# Side-chain swaps in a nanobody directed at a bacterial CMD domain protein

The starting design is a nanobody of 119 residues, and its target is a bacterial CMD domain protein. The design has no reliably predicted position on the target, so none of its contacts can be trusted at the outset. All structures and binding effects described here are computed rather than measured.

Target sequence: MTIFETTALQISGISETSKIGKIISKRSEIFKMSQKAENSVIFPRVCGAFPHELRAWIACYISKKANHIKLANKFLKNANKNATWTNPNCNTKIDLKILISFVDKVSNNTKDVEAKDITILQKAGLADEDIVRLCQLIAFVSFQIRVITGLELVNRGKNE

Starting design: QVQLQESGGGLVQAGGSLRLSCAASGSVSGIINTGWYRQAPGKLRELVAAIFSDGGTIYADSVKGRFTISRDNAKNTVYLQMNSLKAEDTAVYYCNAGTMASGRFSSYWGQGTQVTVSS

Here is the predicted structure of the unmutated complex.
């Protein structure tokens, strides 16, 4: 996998042959590390409470709410893979309304997050390990949106 | 368990319009998003448009401004209004629904409907 197949560079529209792409090729390790982090939060080997499809859907939801439509599209495609690809060993019991409320609060109203929010998730049946996994997913997607937005701006400036 | 049935495909002249329908049946209360994907011969399936339970929408860049996704909750049906059709829009169009029911996320697909745009 080349760094130009990573989510960050693919969604930013940066090609290997462009001026900015050639510059980025000289500093490729950070993009490889970022892609490994994305894979760890979206497609972990051990799903815990959140199957890969649901993780991708959450990432899509966050991206859509941040109005990053290209990234939302990418994650929705991951969430909606062929039905025969369903992973039967991942089992979440959390109420969707509780999950979405927490995701919205952490991604859009972070300063308002309180201990009560964690207690609600615990009472909904999530182990502490899975609450951490959820927070890591939310934080990573927010980070990725900022990286991609910055890259899009740099790429647009180079092409004009 | 959700079943999706697409309809409304067909042959149309370039510049024309079609309206696709995706009727959902079964356990529809758990649907959190519904979308349209398309697959042209020799290409990967790509997202065209999606609508979420909160009413938010996303569109592929190639169709933005020409296609509109909408939902009729009373009929459990999602529509794709396709205007200003181009030869590049020729593909099999698939409906997809994501569900979250009984603590399980699932994804369901229709069988597809052919759209052919003649130049």
């Amino acid at each position: 996998m080349t760094i130009f197949e990573t989510t960050a560079l693919q969604i930013s529209g940066i090609s290997e042959t462009s001026k900015i792409g050639k510059i980025i090729s000289k500093r490729s390790e950070i993009f490889k590390m970022s892609q490994k982090a994305e894979n760890s939060v979206i497609f972990p080997r051990v799903c815990g409470a959140f199957p890969h499809e649901l993780r991708a859907w959450i990432a899509c939801y966050i991206s859509k709410k941040a109005n990053h439509i290209k990234l939302a599209n990418k994650f929705l495609k991951n969430a909606n893979k062929n039905a025969t690809w369903t992973n039967p060993n991942c089992n979440t019991k959390i109420d969707l309304k509780i999950l979405i409320s927490f995701v919205d609060k952490v991604s859009n109203n972070t300063k308002d997050v309180e201990a009560k929010d964690i207690t609600i998730l615990q009472k909904a049946g999530l182990a502490d390990e899975d609450i951490v996994r959820l927070c890591q997913l939310i934080a990573f997607v927010s980070f990725q949106i900022r990286v991609i937005t910055g890259l899009e701006l740099v790429n647009r400036g180079k092409n004009e | 368990q959700v079943q999706l049935q697409e309809s409304g495909g067909g042959l149309v002249q370039a510049g024309g319009s079609l309206r696709l329908s995706c009727a959902a049946s079964g356990s529809v209360s758990g649907i959190i998003n519904t979308g349209w994907y398309r697959q042209a011969p020799g290409k990967l399936r790509e997202l065209v448009a999606a609508i979420f339970s909160d009413g938010g929408t996303i569109y592929a860049d190639s169709v933005k401004g020409r296609f509109t996704i909408s939902r009729d909750n009373a009929k459990n049906t999602v529509y794709l209004q396709m205007n200003s059709l181009k030869a590049e829009d020729t593909a099999v169009y698939y409906c997809n629904a994501g569900t979250m029911a009984s603590g399980r996320f699932s994804s369901y697909w229709g069988q597809g409907t052919q759209v052919t745009v003649s130049s």

Residues are numbered sequentially along each chain, without an antibody numbering scheme. Swaps always refer to the binder, and each mutant is built on the best design so far and compared with it.

## Side chains across the three binding loops

With F52->Y in CDR2, affinity for the target is estimated to be lower than that of the starting design. The swap adds a hydroxyl to an aromatic ring, but neither version docks convincingly, so contacts cannot explain the loss.

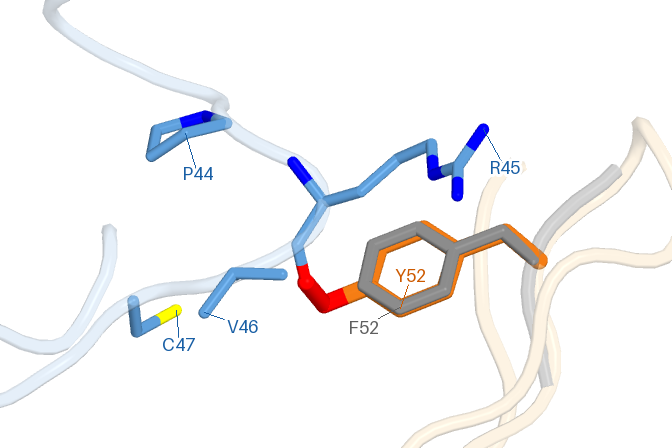
F52->Y near target P44, R45 and V46, with the old binder laid onto the new pose, the old side chain gray, the new one orange and target residues blue. Here and below, any dashes link polar atoms that lie close in one sampled model; only those that persist from model to model count as bonds in the text.

The N33->G/F105->M mutant is predicted to bind less strongly. It removes an amide from CDR1 and exchanges a CDR3 ring for a flexible chain. The pose stays uncertain, and the two effects cannot be separated.

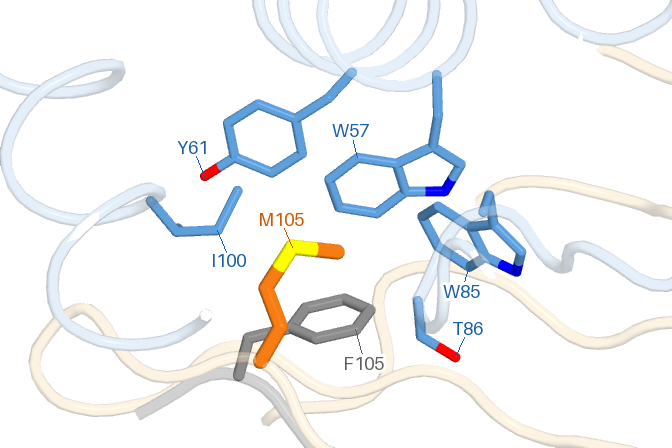
F105->M near target W57, Y61 and W85, with the old binder laid onto the new pose.

In the model, G103->Y seems to disfavor complex formation. Tyrosine adds bulk to CDR3 and restricts a backbone that glycine leaves flexible, without giving the binder a definite site.

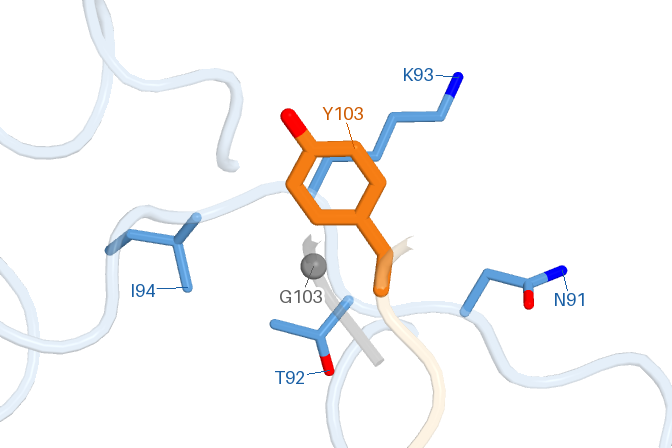
G103->Y beside target N91, T92, K93 and I94.

The affinity of I32->W/N33->L is estimated to be lower than that of the start. These neighboring swaps make CDR1 larger and more hydrophobic, yet no dependable interface emerges.

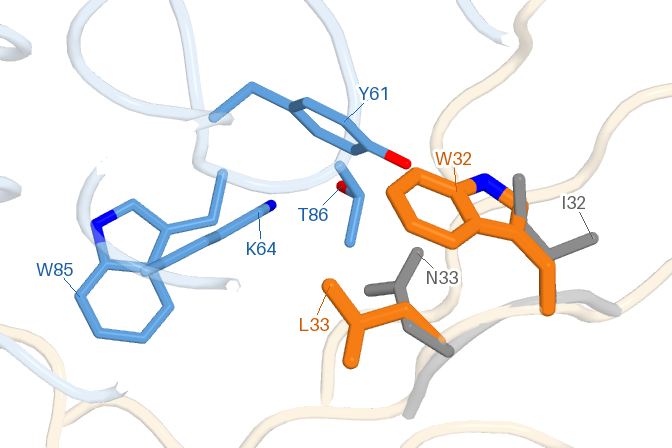
I32->W/N33->L near target Y61, K64, W85 and T86, with the old binder laid onto the new pose.

A50->R/G103->S is expected to weaken binding. It places a long, positive side chain in CDR2 and a small polar one in CDR3. Docking remains unresolved, so neither can be singled out.

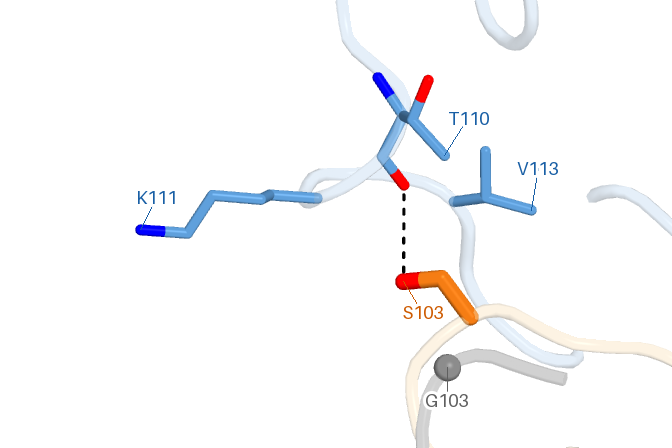
G103->S near target T110, K111 and V113, with the old binder laid onto the new pose.

The M100->V swap in CDR3 is predicted to disfavor the complex. Valine is shorter than methionine and branches close to the backbone, but there are no reliable contacts to show whether the lost reach matters.

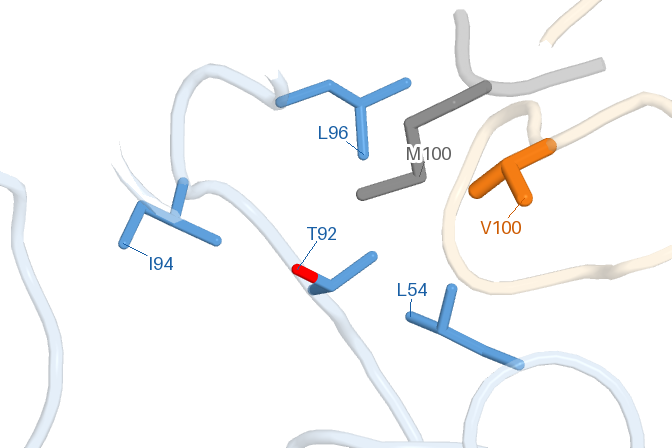
M100->V beside target L54, T92, I94 and L96.

For N33->Y/F105->W, estimated affinity is lower than for the starting design. Both side chains grow, in CDR1 and CDR3 respectively, but the added aromatic surface does not settle the binder's position.

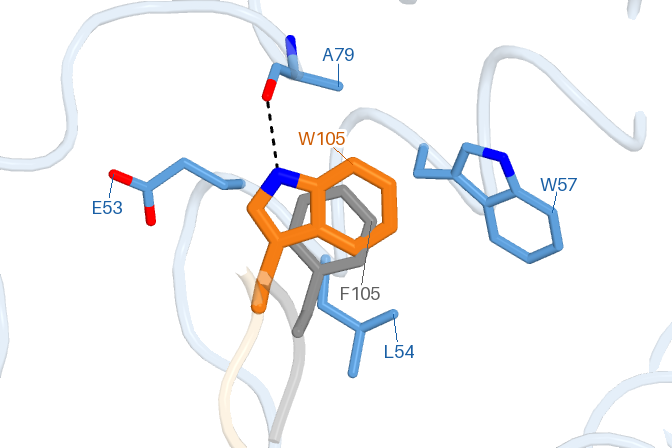
F105->W beside target E53, L54, W57 and A79.

## The middle of CDR3 and its neighbors

The S102->I mutant is predicted to bind about as strongly as the start. Replacing a small hydroxyl side chain with a hydrophobic one leaves the pose undefined, and the swap is not retained.

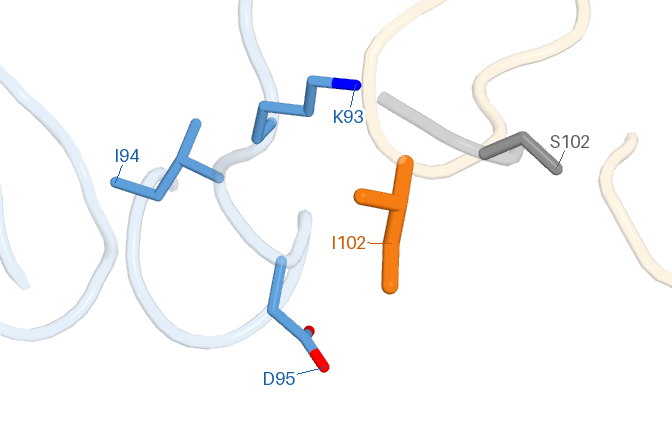
S102->I beside target K93, I94 and D95.

Relative to the start, R104->I seems to disfavor complex formation in the model. CDR3 loses a positive charge and gains a branched hydrocarbon. With no trustworthy placement, the cause is unknown.

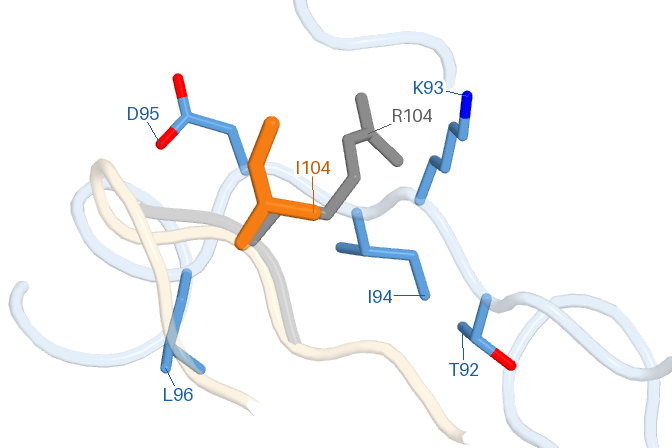
R104->I near target T92 through L96, with the old binder laid onto the new pose.

The affinity of D54->F/M100->W is estimated to fall below that of the start. Aromatic rings replace an acid in CDR2 and a methionine in CDR3, and again the binder finds no clear site.

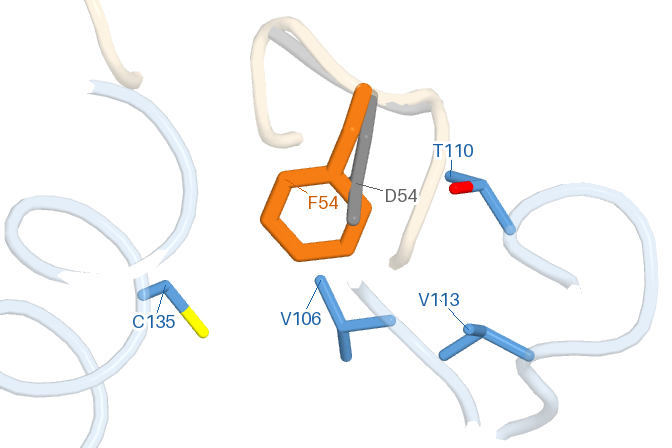
D54->F near target V106, T110, V113 and C135, with the old binder laid onto the new pose.

F52->M/R104->M is expected to bind less strongly. Methionines take the place of a CDR2 ring and a CDR3 charge, with no credible contacts to account for the result. The starting design is still the best design so far.

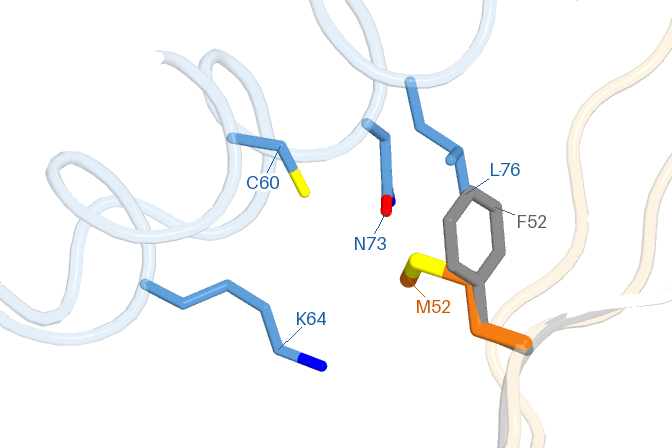
F52->M near target C60, K64, N73 and L76, with the old binder laid onto the new pose.

The CDR3 pair M100->Y/S107->V is predicted to favor complex formation by a large margin. The binder now adopts a well-defined pose. Its Y100 lies against the target's helical L54 and L96 and hydrogen-bonds to the backbone of target I94, while its V107 rests on target N80.

Tyrosine plausibly suits this spot because its ring can cover leucines while its hydroxyl reaches a loop backbone. Neither the valine nor the tryptophan tried earlier at position 100 offers that combination. The share due to V107 is unknown, however, since the swaps arrive together. Both are carried forward.

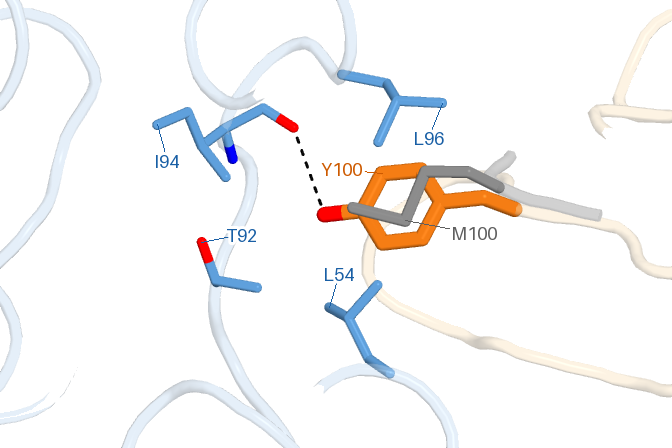
M100->Y beside target L54, T92, I94 and L96.

With S102->R in CDR3, affinity is estimated to be close to that of the best design so far. The serine only grazes target T92, and the arginine only grazes T92 and K93. Binder G103 gains a backbone hydrogen bond with target T92, while framework W109 loses its packing on target N80. These changes may offset each other, and the similar result with isoleucine suggests that position 102 is peripheral. Serine stays.

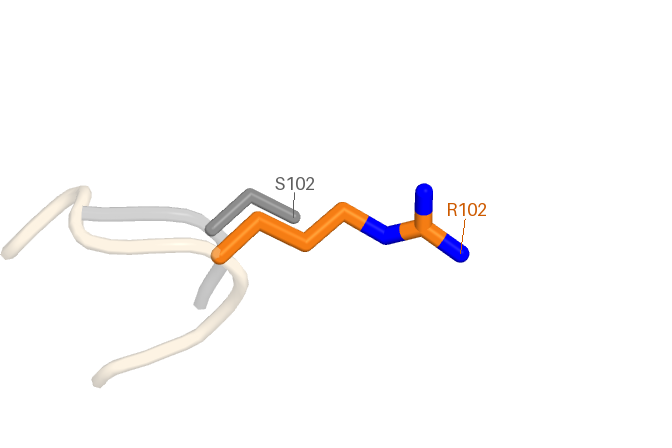
S102->R, with no target residue close enough to be drawn.

## The helical face around target W57 and N80

The N33->E/I58->W mutant is predicted to bind far less strongly. Before the swaps, N33 in CDR1 hydrogen-bonds to target W57, and I58 in CDR2 sits against target K64 and I69. Afterward the binder has no dependable pose. A charge beside the target's tryptophan may be poorly accommodated, or the new indole may crowd the helices, but this mutant cannot distinguish the two. Both swaps are discarded.

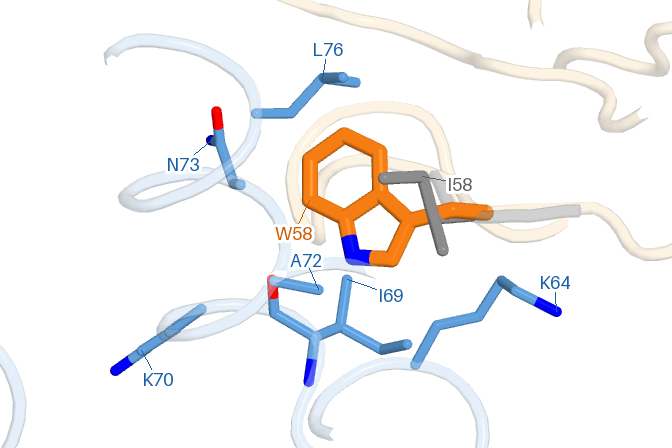
I58->W near target K64, I69, A72, N73 and L76, with the mutant laid onto the earlier design's pose.

Relative to the best design so far, F105->K/V107->G is predicted to disfavor the complex heavily. In CDR3, F105 had covered target E53, L54, W57 and A79, and V107 had leaned on target N80. The mutant loses its defined pose. Lysine could in principle pair with E53, but it lacks a flat face for this largely nonpolar patch, and glycine has no side chain to pack. Either loss, or both, may be responsible, and the pair is dropped.

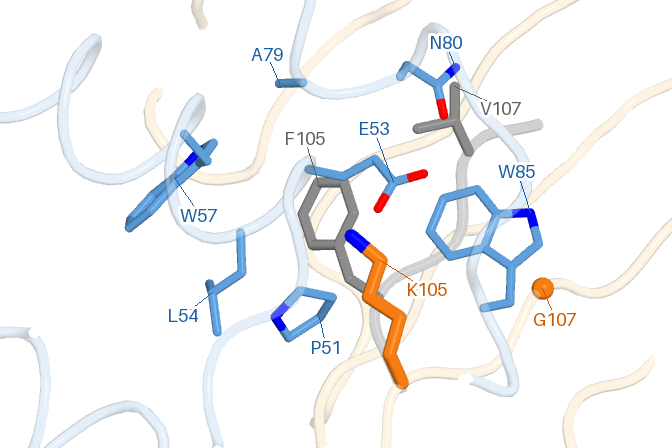
F105->K/V107->G beside target E53, L54, W57, A79, N80 and W85.

The affinity of G98->N/V107->I, also in CDR3, is estimated to be higher than that of the best design so far. Where G98 made no lasting contact, N98 hydrogen-bonds to target N80. I107 keeps the valine's packing on N80, and framework Y37 now packs there too. An amide is a natural partner for another amide, and isoleucine offers a little more surface than valine, so either swap could contribute. Both are kept.

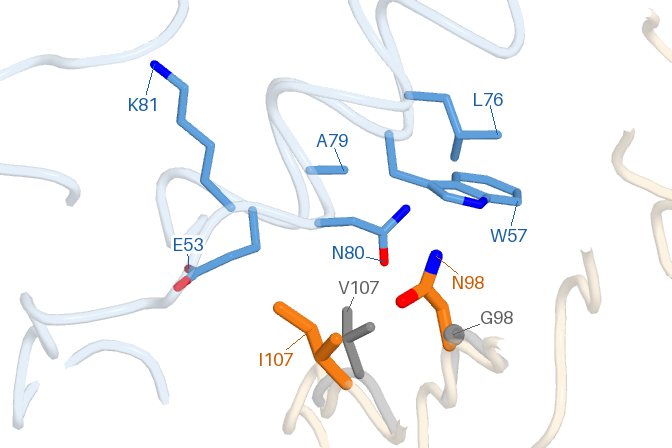
G98->N/V107->I beside target E53, W57, L76, A79 and N80.

## CDR3 at the target loop and CDR1 at the helices

Made on this updated design, R104->I is expected to strengthen binding. The arginine had no persistent contact, and the isoleucine merely brushes target loop residues T86, N87 and C90. The larger changes involve its CDR3 neighbors. F105 forms a backbone-to-backbone hydrogen bond with target N87, and S106 both hydrogen-bonds to and packs on target T86, although binder Y37 gives up its packing on target N80.

The benefit therefore appears indirect: a branched side chain may help CDR3 lie along the target loop. The same swap lowers predicted affinity in the starting design, which suggests that it helps only once the loop is positioned. It is carried forward.

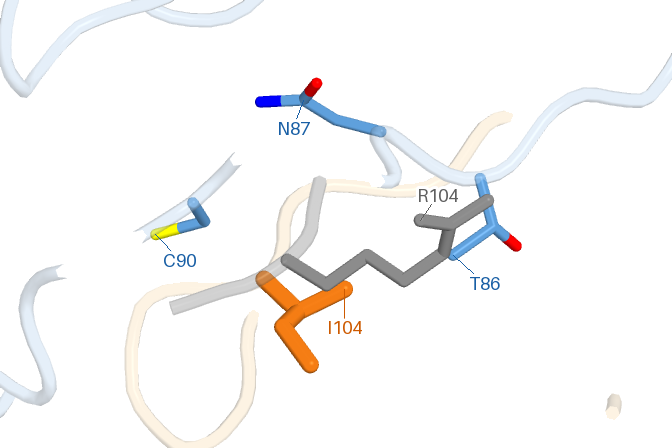
R104->I beside target T86, N87 and C90.

In the model, N33->L in CDR1 strongly disfavors complex formation. The hydrogen bond from N33 to target W57 disappears, and the leucine packs on target L76 instead. CDR2 contacts shift as well: binder D54 loses its salt bridge with target K64, binder I58 leaves target A72, and binder F52 moves from target C60 to Y61. New packing of binder N98 on target W57 and binder Y100 on target I94 apparently does not compensate.

Leucine is close to asparagine in size but has no polar group, so the amide probably helps hold CDR1 and CDR2 in register. The earlier glycine, leucine, tyrosine and glutamate swaps here agree with that reading, although each came with a second change. N33 is retained.

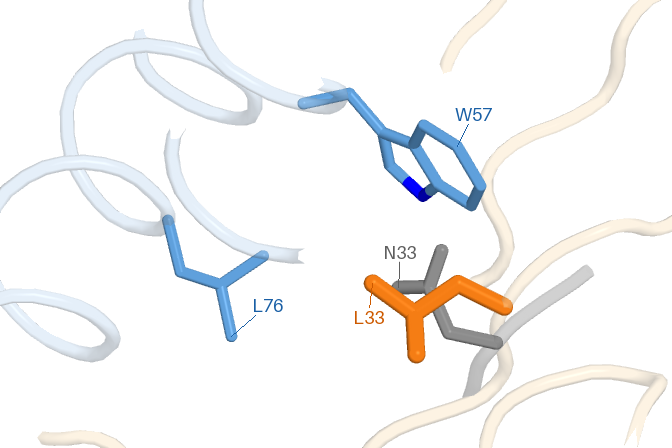
N33->L beside target W57 and L76.

## The interface as a whole

The best design overall carries G98->N/M100->Y/R104->I/S107->I, all in CDR3. It is predicted to bind far more strongly than the start, and its interface is modelled with confidence.

Final design: QVQLQESGGGLVQAGGSLRLSCAASGSVSGIINTGWYRQAPGKLRELVAAIFSDGGTIYADSVKGRFTISRDNAKNTVYLQMNSLKAEDTAVYYCNANTYASGIFSIYWGQGTQVTVSS

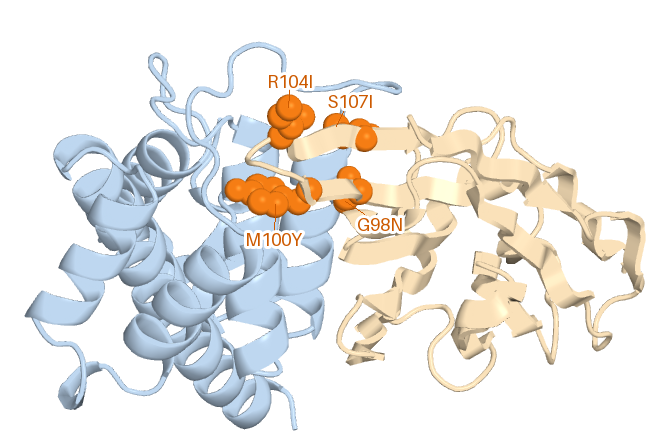
The final complex, with the target pale blue, the binder pale orange and side chains that differ from the start shown as orange spheres.

The predictions favor a binder that covers the target's L54, W57 and L96 with nonpolar surface and places polar groups precisely around it. Binder Y100 packs on the two leucines and bonds to the target's I94 backbone, F105 lies on L54 and W57, and I32 meets W57 and L96. At binder position 33, a small, neutral amide that hydrogen-bonds to target W57 is preferred.

Target N80 is a second focus. It takes hydrogen bonds from binder Y37, N96 and N98, and packing from I107 and W109, so an amide at 98 and a branched hydrophobic residue at 107 suit it in the model. Binder residues 105 to 109 run along the target loop from N82 to N87, held partly by backbone bonds and apparently assisted by isoleucine at 104. Across the helices, binder F52, I58 and L47 pack on the surface spanning target C60 to L76, while the acidic D54 pairs with target K64.

The predictions argue most directly against putting leucine in place of the amide at binder position 33. With less certainty, because the swaps were paired, they discourage a charge at 33 or 105, tryptophan at 58 and glycine at 107. Enlarging the side chain at 102 brings no predicted gain.